# Antibody Fv variants against a TfoX N-terminal domain-containing protein

The target was a TfoX N-terminal domain-containing protein: MKYNETLALRVAERLMHIPDVEEKEMFSGLVFMVNGKMCIGVSKESMMVRLDPNILENLSDKDGWQQMVMGDRPMKGYISVLEDVLVRNDELDFWVNLALSFNPLAKASKRNNRKAANL

The starting antibody Fv, numbered sequentially along each chain, was: VH: QVQLVQSGAEVKKPGSSVKVSCKASGYTPEIYDDSWVRQAPGQGLEYLGYIFDAFEYDNYNDKFKGRVTITADKSTSTAYMELSSLRSEDTAVYYCARDYYKNNDILENVWGQGTMVTVSS VL: DVVMTQSPLSLPVTLGQPASISCRSSQSLVDSNGDSALYWFQQRPGQSPRRLIYKISKRDSGVPDRFSGSGSGTDFTLKISRVEAEDVGVYYCMQVNEYPDTFGQGTKLEIK

Predicted starting complex, target first:
């Protein structure tokens, strides 16, 4: 399995009330696009959460998450939450709600797409 | 074996814009970022910025005050760097570079051949 | 911005002899995971840069084992155990720990 399917279903259930949700498979797992923007990703052992980087100071004492790093570069606004923490529904709710609260402010991918509107 | 091939040299007037392309050929792993670096004649290397398009993530060197825009087109495996409001001090060779990743670690670092941009009045 | 300072800026070396290039950062390069974000690049005359070393001491694929990196905190070193003619060029350190990424001024290695 490329990702934790049980966790992915639990995330999908929490997003059912949102009209514009799309699932995309990527090497890192299954990514939930909310309103056309990356929101939550599910891998084998963790969940990627896109959130407001300014709130991370408030989370310094909370266990089970870490700053996402690719190579040596920190990905500000992206964190990884361990699957073990997410067994609890209240923990999953906490992280999903943080991702959703940030989603309206998040930027869409900066891609040079051919003829989006015109197109 | 991945190769990055950049668009050809350009001569520009001050105040105009330039857009340099960087096309990847060969097999490309799905997870990578695109960086841009420049080198003025006889000078060292200067970082412009990068994008990690798959994660909708970017960072730019604030020295350029928003004059730099980096974009990517996954369908053609091509990255672009656009520099606006050109000045004579922007005369440089512009390089694209790519880091490919596996398991969140760097797998490979590849550089384009460079594109000379000359800004003259 | 993190300032990267290289020494020496010009390094004449006799073929077959060792070479050592120093790089100092204006702040510690240890990230929150305890990893260090320091790279070394080589630029041969007329060529694009090529990464030699990442994470202080790890060689990129195809880089000869005569190149080695070391250091910690703010002080880093690139060593070439036996300089060959093909090693002529300019060497740059670069940090990626704190945006924007920054390069040292470069060290020009020449055969004397």
């Amino acid at each position: 399995m490329k990702y934790n399917e049980t966790l992915a279903l639990r995330v999908a259930e929490r997003l059912m009330h949102i009209p514009d949700v799309e699932e995309k498979e990527m090497f890192s797992g299954l990514v939930f696009m909310v309103n056309g923007k990356m929101c939550i990703g599910v891998s084998k052992e963790s969940m990627m959460v896109r959130l407001d980087p300014n709130i991370l100071e408030n989370l310094s004492d909370k266990d089970g998450w870490q700053q996402m790093v690719m190579g040596d570069r920190p990905m500000k606004g992206y964190i990884s939450v361990l699957e073990d923490v997410l067994v609890r529904n209240d923990e999953l709710d906490f992280w999903v709600n943080l991702a959703l609260s940030f989603n309206p402010l998040a930027k869409a991918s900066k891609r040079n797409n051919r003829k989006a509107a015109n197109l | 074996q991945v190769q990055l091939v950049q668009s050809g040299a350009e001569v520009k007037k001050p105040g105009s814009s330039v857009k340099v392309s960087c096309k990847a050929s060969g097999y490309t792993p799905e997870i990578y970022d695109d960086s841009w670096v420049r080198q003025a004649p006889g000078q060292g290397l200067e970082y412009l910025g990068y994008i990690f398009d798959a994660f909708e993530y970017d960072n730019y060197n604030d020295k350029f005050k928003g004059r730099v825009t980096i974009t990517a087109d996954k369908s053609t495996s091509t990255a672009y760097m656009e520099l606006s409001s050109l000045r004579s001090e922007d005369t440089a060779v512009y390089y694209c570079a790519r880091d490919y990743y596996k398991n969140n670690d760097i797998l490979e670092n590849v550089w384009g051949q460079g594109t000379m941009v000359t800004v003259s009045s | 911005d993190v300032v990267m300072t290289q020494s020496p800026l010009s390094l004449p070396v006799t073929l077959g002899q060792p070479a050592s290039i120093s790089c100092r950062s204006s702040q510690s390069l240890v990230d929150s995971n305890g990893d260090s974000a320091l790279y070394w690049f080589q630029q041969r005359p007329g060529q694009s840069p090529r990464r030699l070393i990442y994470k202080i001491s790890k060689r990129d694929s195809g880089v000869p084992d005569r190149f080695s990196g070391s250091g910690s905190g703010t002080d880093f070193t690139l060593k070439i155990s036996r300089v060959e003619a093909e090693d002529v060029g300019v060497y740059y350190c670069m940090q990626v720990n704190e945006y924007p990424d920054t390069f040292g001024q470069g060290t020009k290695l020449e055969i004397k």

All structures were computer models, and the effects on binding were predicted from them rather than measured.

1. The first variant, heavy-chain Glu30→Met/Asp53→Ser, was strongly disfavored by the calculation. In the starting design, Glu30 in CDR-H1 grazed target Phe27, and Asp53 in CDR-H2 rested against target Arg111. The variant could not be placed reliably on the target, so there were no new contacts to explain the result. The starting design remained the current lead.

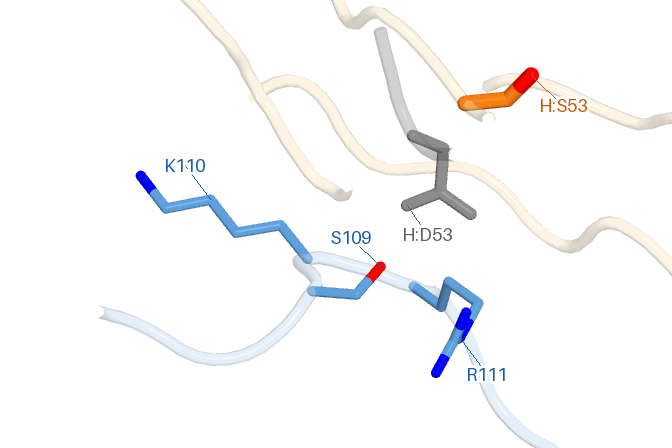
Heavy-chain Asp53→Ser is overlaid on the earlier pose, with the old side chain in gray, the new in orange, and target Ser109, Lys110 and Arg111 in blue. Here and below, any dashes link polar atoms that lie close in one sampled model; some don't hold up in repeat predictions, and the text doesn't count them.

2. Heavy-chain Glu30→Val/Asp53→Leu/Asp58→Gln was predicted to destabilize the complex greatly and was dropped. Asp58, in CDR-H2, had only brushed target Lys110. Again the binding geometry was uncertain. Both variants so far removed acids near the target's basic Lys110 and Arg111, so lost charge complementarity may have contributed.

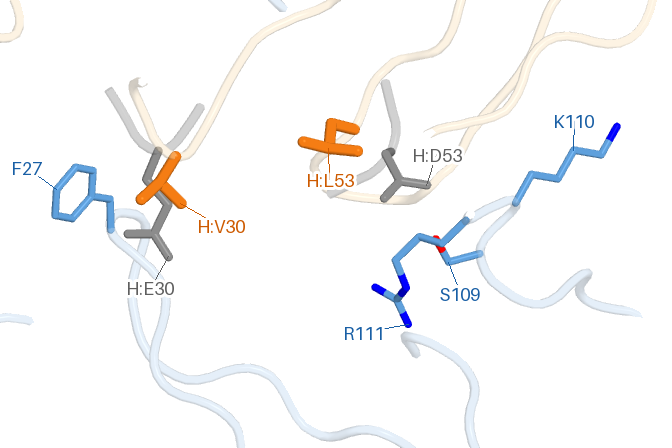
Heavy-chain Glu30→Val/Asp53→Leu is overlaid on the earlier pose beside target Phe27, Ser109, Lys110 and Arg111.

3. Heavy-chain Asn104→Phe, in CDR-H3, was computed to be favorable and became the current lead. The asparagine had lain against target Met70 and made a backbone-to-backbone hydrogen bond with target Gly71. Phenylalanine kept both and also reached target Met68. Methionines fit well against aromatic rings, so the wider nonpolar contact probably explained the gain.

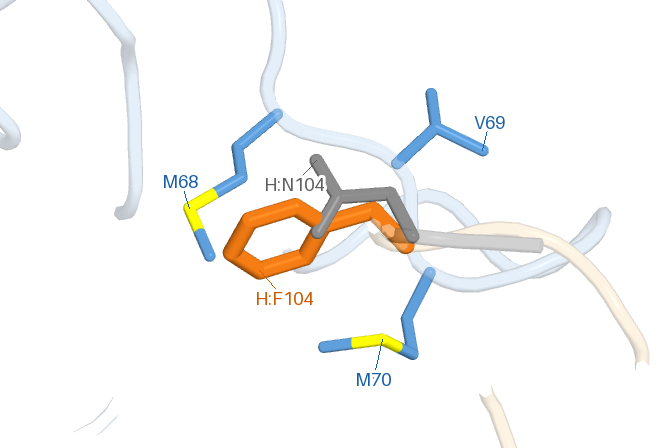
Heavy-chain Asn104→Phe is shown with target Met68, Val69 and Met70.

4. Heavy-chain Tyr50→Glu/Asp53→Leu with light-chain Tyr39→His was expected to hurt and was not kept. Glu50 in CDR-H2 added a salt bridge to target Arg73, but Leu53 gave up the current lead's hydrogen bond to target Ser109. In CDR-L1, His39 hydrogen-bonded to the backbone of target Asp72, whereas tyrosine had engaged its side chain. Heavy-chain Tyr47 also lost its bond to Arg73. These losses may together have outweighed the new contacts.

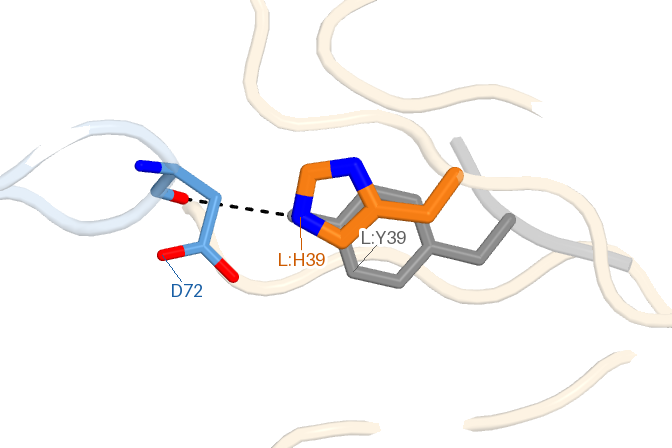
Light-chain Tyr39→His is shown beside target Asp72.

5. Light-chain Asp31→Asn, in CDR-L1, was predicted to stabilize the complex and was carried forward. The aspartate had no lasting contact with the target, while asparagine hydrogen-bonded to the backbone of target Asp72. A neutral amide of similar size can donate a hydrogen bond and approach an acid without repulsion, which likely suited this site.

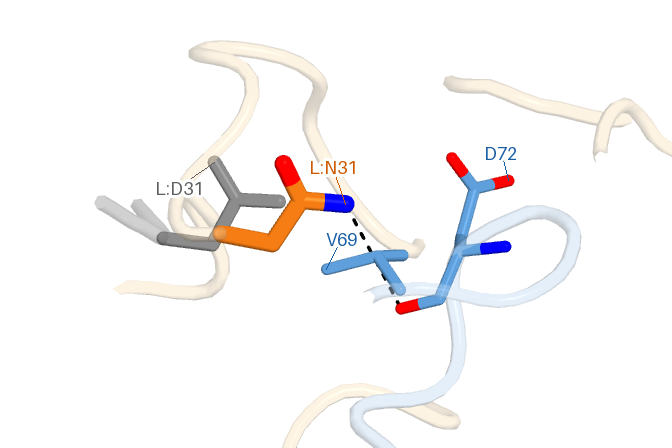
Light-chain Asp31→Asn appears near target Val69 and Asp72, with the old binder overlaid on the new pose.

6. Heavy-chain Ile31→Thr/Asp33→Gln with light-chain Asp35→Gly was computed to be unfavorable, leaving the current lead in place. In CDR-H1, Thr31 kept isoleucine's contact with target Met70 but lost target Phe27, and Gln33 replaced a salt bridge to target Arg73 with a hydrogen bond and packing. Gly35 removed a negative charge close to target Asp72, yet light-chain Lys55 lost its salt bridge to that residue. Any relief from repulsion apparently fell short of the losses.

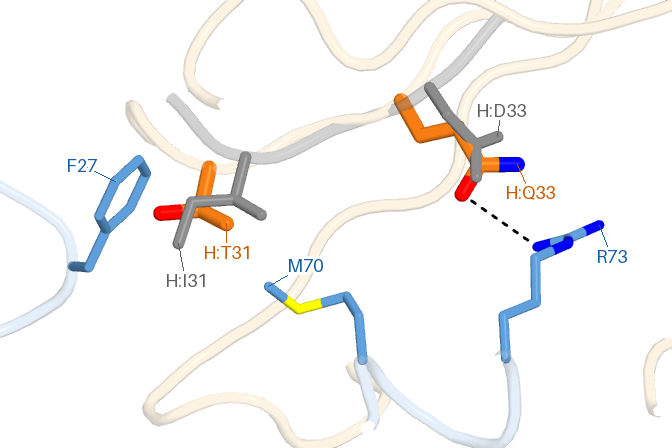
Heavy-chain Ile31→Thr/Asp33→Gln is shown with target Phe27, Met70 and Arg73.

7. Heavy-chain Ile31→Val/Tyr50→Gln with light-chain Asn31→Val was disfavored by the calculation and set aside. The shorter heavy-chain Val31 lost target Phe27 and scarcely reached target Met70. Gln50 hydrogen-bonded to target Arg73 where tyrosine had supplied packing. Light-chain Val31 exchanged the bond to the target's Asp72 backbone for contact with its Val69. Each change could have contributed.

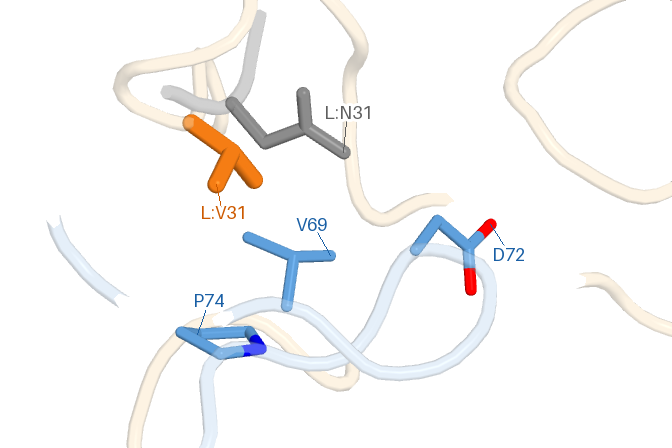
Light-chain Asn31→Val is shown with target Val69, Asp72 and Pro74.

8. Heavy-chain Phe55→Tyr, in CDR-H2, was computed to be about neutral and was not adopted. Phenylalanine already sat among target Phe27, Met38, Met48, Met68, Met70, Met75 and Tyr78. Tyrosine retained most of this packing, touched target Met26 and hydrogen-bonded to target Ser28. The new bond may only have repaid the cost of taking a hydroxyl out of water.

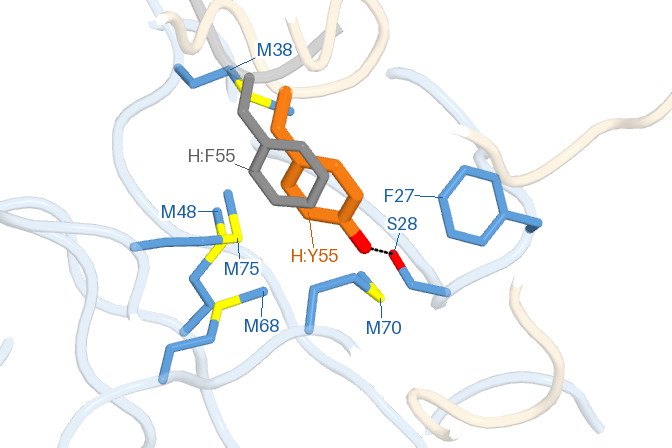
Heavy-chain Phe55→Tyr is shown among target Phe27, Ser28, Met38, Met48, Met68, Met70 and Met75.

9. Heavy-chain Ser35→Asp with light-chain Ser32→Asn was expected neither to help nor to hurt, so the current lead stood. Asp35 in CDR-H1 turned a glancing contact with target Arg73 into a salt bridge, while Asn32 in CDR-L1 stayed at the fringe near target Gln67. Arg73 already had acidic partners, so another perhaps added little.

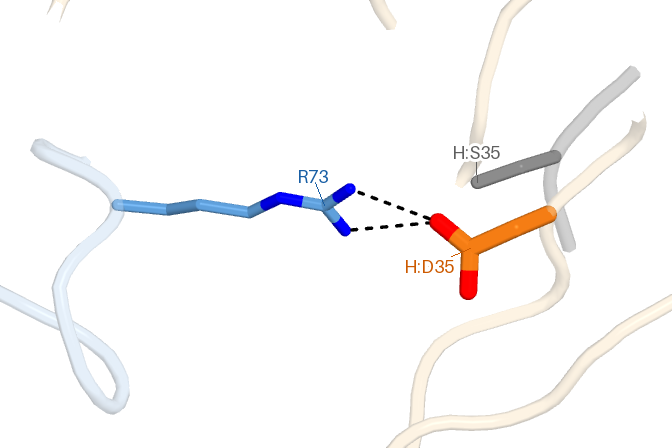
Heavy-chain Ser35→Asp is shown beside target Arg73.

10. Heavy-chain Tyr57→Thr/Phe104→Leu with light-chain Asp101→Gln was computed to be highly unfavorable and was discarded. Tyr57 in CDR-H2 had lain against target Met75, Lys76 and Tyr78 and bonded to the Lys76 backbone. Phe104 had covered target Met68 and Met70, and Asp101 in CDR-L3 had paired with target Arg73. No dependable model of the new complex emerged, so blaming the lost rings or charge remained conjecture.

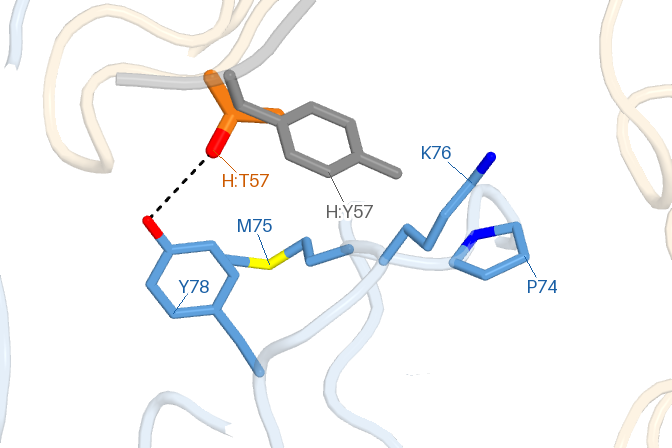
Heavy-chain Tyr57→Thr is shown with target Pro74, Met75, Lys76 and Tyr78.

11. Heavy-chain Phe52→Leu/Tyr100→Leu with light-chain Tyr99→Glu was favored by the calculation and became the current lead. Leu52 in CDR-H2 preserved packing against target Met70 and Met75, and position 100 in CDR-H3 made no persistent contact before or after. Glu99 in CDR-L3 newly touched target Lys76, whose positive charge might suit an acid, and heavy-chain Asp99 gained a salt bridge to target Arg73. The benefit could not be assigned to one mutation.

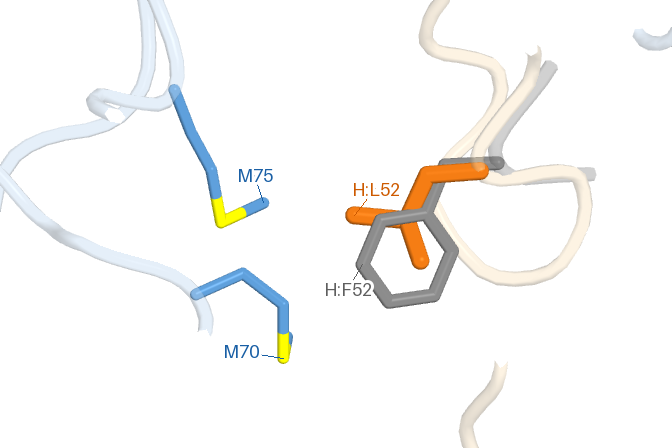
Heavy-chain Phe52→Leu is shown with target Met70 and Met75.

12. Light-chain Tyr39→His/Val96→Lys was predicted to destabilize the complex and was dropped. His39 kept tyrosine's types of contact with target Asp72. Val96 in CDR-L3 had rested against both target Asp72 and Arg73; lysine formed a salt bridge with the first but brought positive charge close to the second. Heavy-chain Asp99 also lost its bridge to Arg73. Pairing with one target charge may thus have disturbed its neighbor.

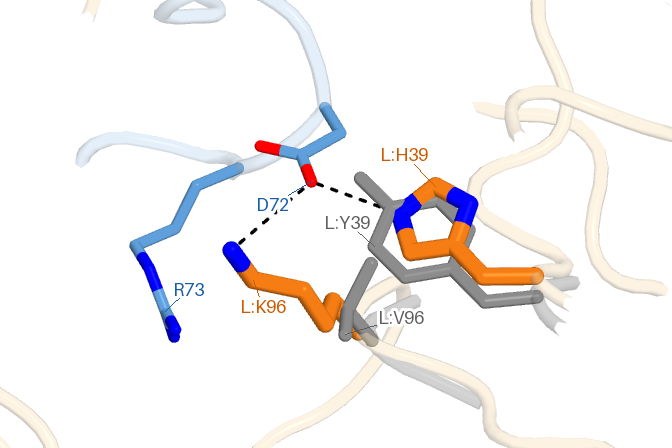
Light-chain Tyr39→His/Val96→Lys is shown with target Asp72 and Arg73.

13. Heavy-chain Asp99→Leu, in CDR-H3, was expected to hurt and was not retained. The aspartate had formed a salt bridge with target Arg73, whereas leucine found no stable partner on the target. This single mutation suggested that negative charge suited the surroundings of the arginine better than a hydrocarbon side chain.

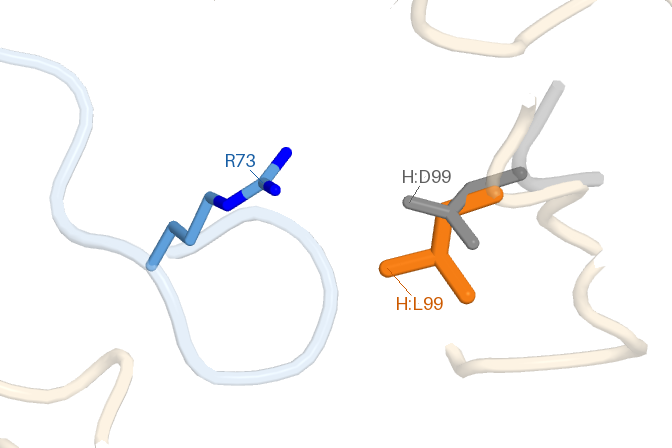
Heavy-chain Asp99→Leu is shown beside target Arg73.

14. Heavy-chain Glu56→Gln/Asp99→Glu was predicted to stabilize the complex and became the current lead. Gln56 in CDR-H2 traded a salt bridge to target Arg50 for hydrogen bonds, kept the bond to the target's Met38 backbone, and added bonds to its Gly36 backbone and Ser109. Glu99 remained acidic but lost steady contact with target Arg73, which gained a bond from heavy-chain Ser35. An amide both donates and accepts hydrogen bonds, making the Gln56 network a plausible cause, although neither mutation was tested alone.

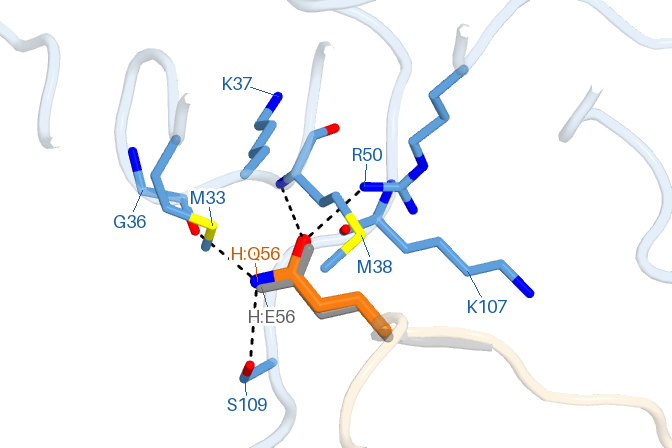
Heavy-chain Glu56→Gln is shown with target residues including Gly36, Lys37, Met38, Arg50 and Ser109.

15. Heavy-chain Asp58→Glu left predicted stability essentially unchanged and was not adopted. Either acid formed salt bridges with target Lys107 and Lys110. These flexible lysines presumably accommodated the extra length.

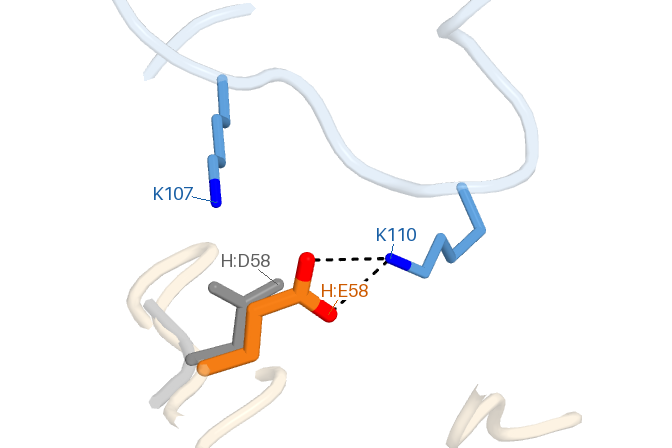
Heavy-chain Asp58→Glu is shown with target Lys107 and Lys110.

16. Light-chain Asp101→Pro was neither favored nor disfavored by the calculation, and the aspartate stayed. Proline gave up the salt bridge and only skimmed target Arg73, but heavy-chain Tyr47 and Tyr101 gained hydrogen bonds to that arginine, which may have compensated.

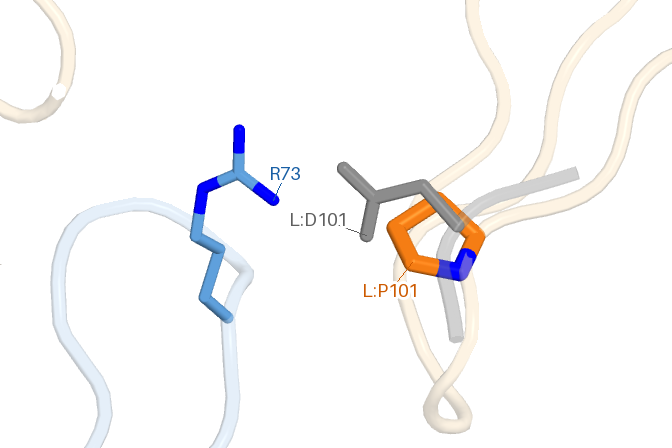
Light-chain Asp101→Pro is shown beside target Arg73.

The best design overall was variant 14, which was strongly favored over the start by the calculation and had a confidently modelled interface. It carried heavy-chain Phe52→Leu/Glu56→Gln/Asp99→Glu/Tyr100→Leu/Asn104→Phe and light-chain Asp31→Asn/Tyr99→Glu.

Its sequence was: VH: QVQLVQSGAEVKKPGSSVKVSCKASGYTPEIYDDSWVRQAPGQGLEYLGYILDAFQYDNYNDKFKGRVTITADKSTSTAYMELSSLRSEDTAVYYCARELYKNFDILENVWGQGTMVTVSS VL: DVVMTQSPLSLPVTLGQPASISCRSSQSLVNSNGDSALYWFQQRPGQSPRRLIYKISKRDSGVPDRFSGSGSGTDFTLKISRVEAEDVGVYYCMQVNEEPDTFGQGTKLEIK

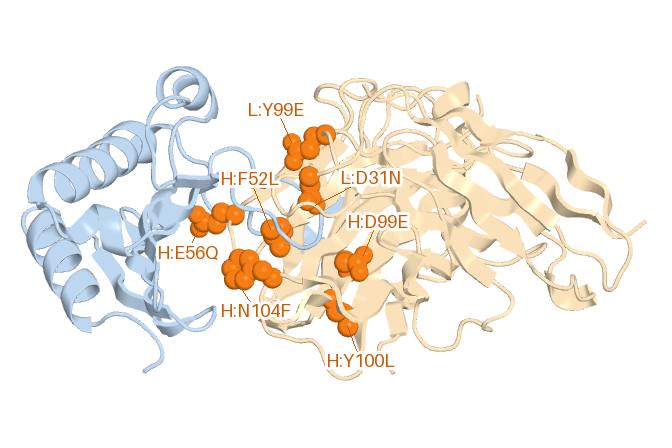
The whole final complex shows the target in pale blue and the binder in pale orange, with side chains that differ from the start as orange spheres.

The predictions favored nonpolar cover for the target's Phe27 and methionine-rich surface, supplied by heavy-chain Ile31, Leu52, Phe55, Tyr57, Tyr101 and Phe104. The ring at 104 had the clearest individual support, and position 55 accepted phenylalanine or tyrosine. Nearby, the preferred design placed an amide at heavy-chain 56 against target backbone groups and Arg50, and either acid served at heavy-chain 58 opposite target Lys107 and Lys110.

Around target Arg73, the predictions favored acids at heavy-chain 33 and 99 with tyrosine at 50, while an extra acid brought no evident gain and light-chain Asp101 was replaceable by proline. Around target Asp72, they favored light-chain Tyr39, Lys55, an uncharged Val96 and asparagine at 31, although that asparagine's hydrogen bond did not persist in the final model.

The calculations argued against leucine at heavy-chain 99. On the less direct evidence of combined mutations, they also argued against removing the acids at heavy-chain 30 and 53 together, shrinking heavy-chain Ile31, Tyr57 or Phe104, and placing a positive charge beside target Arg73.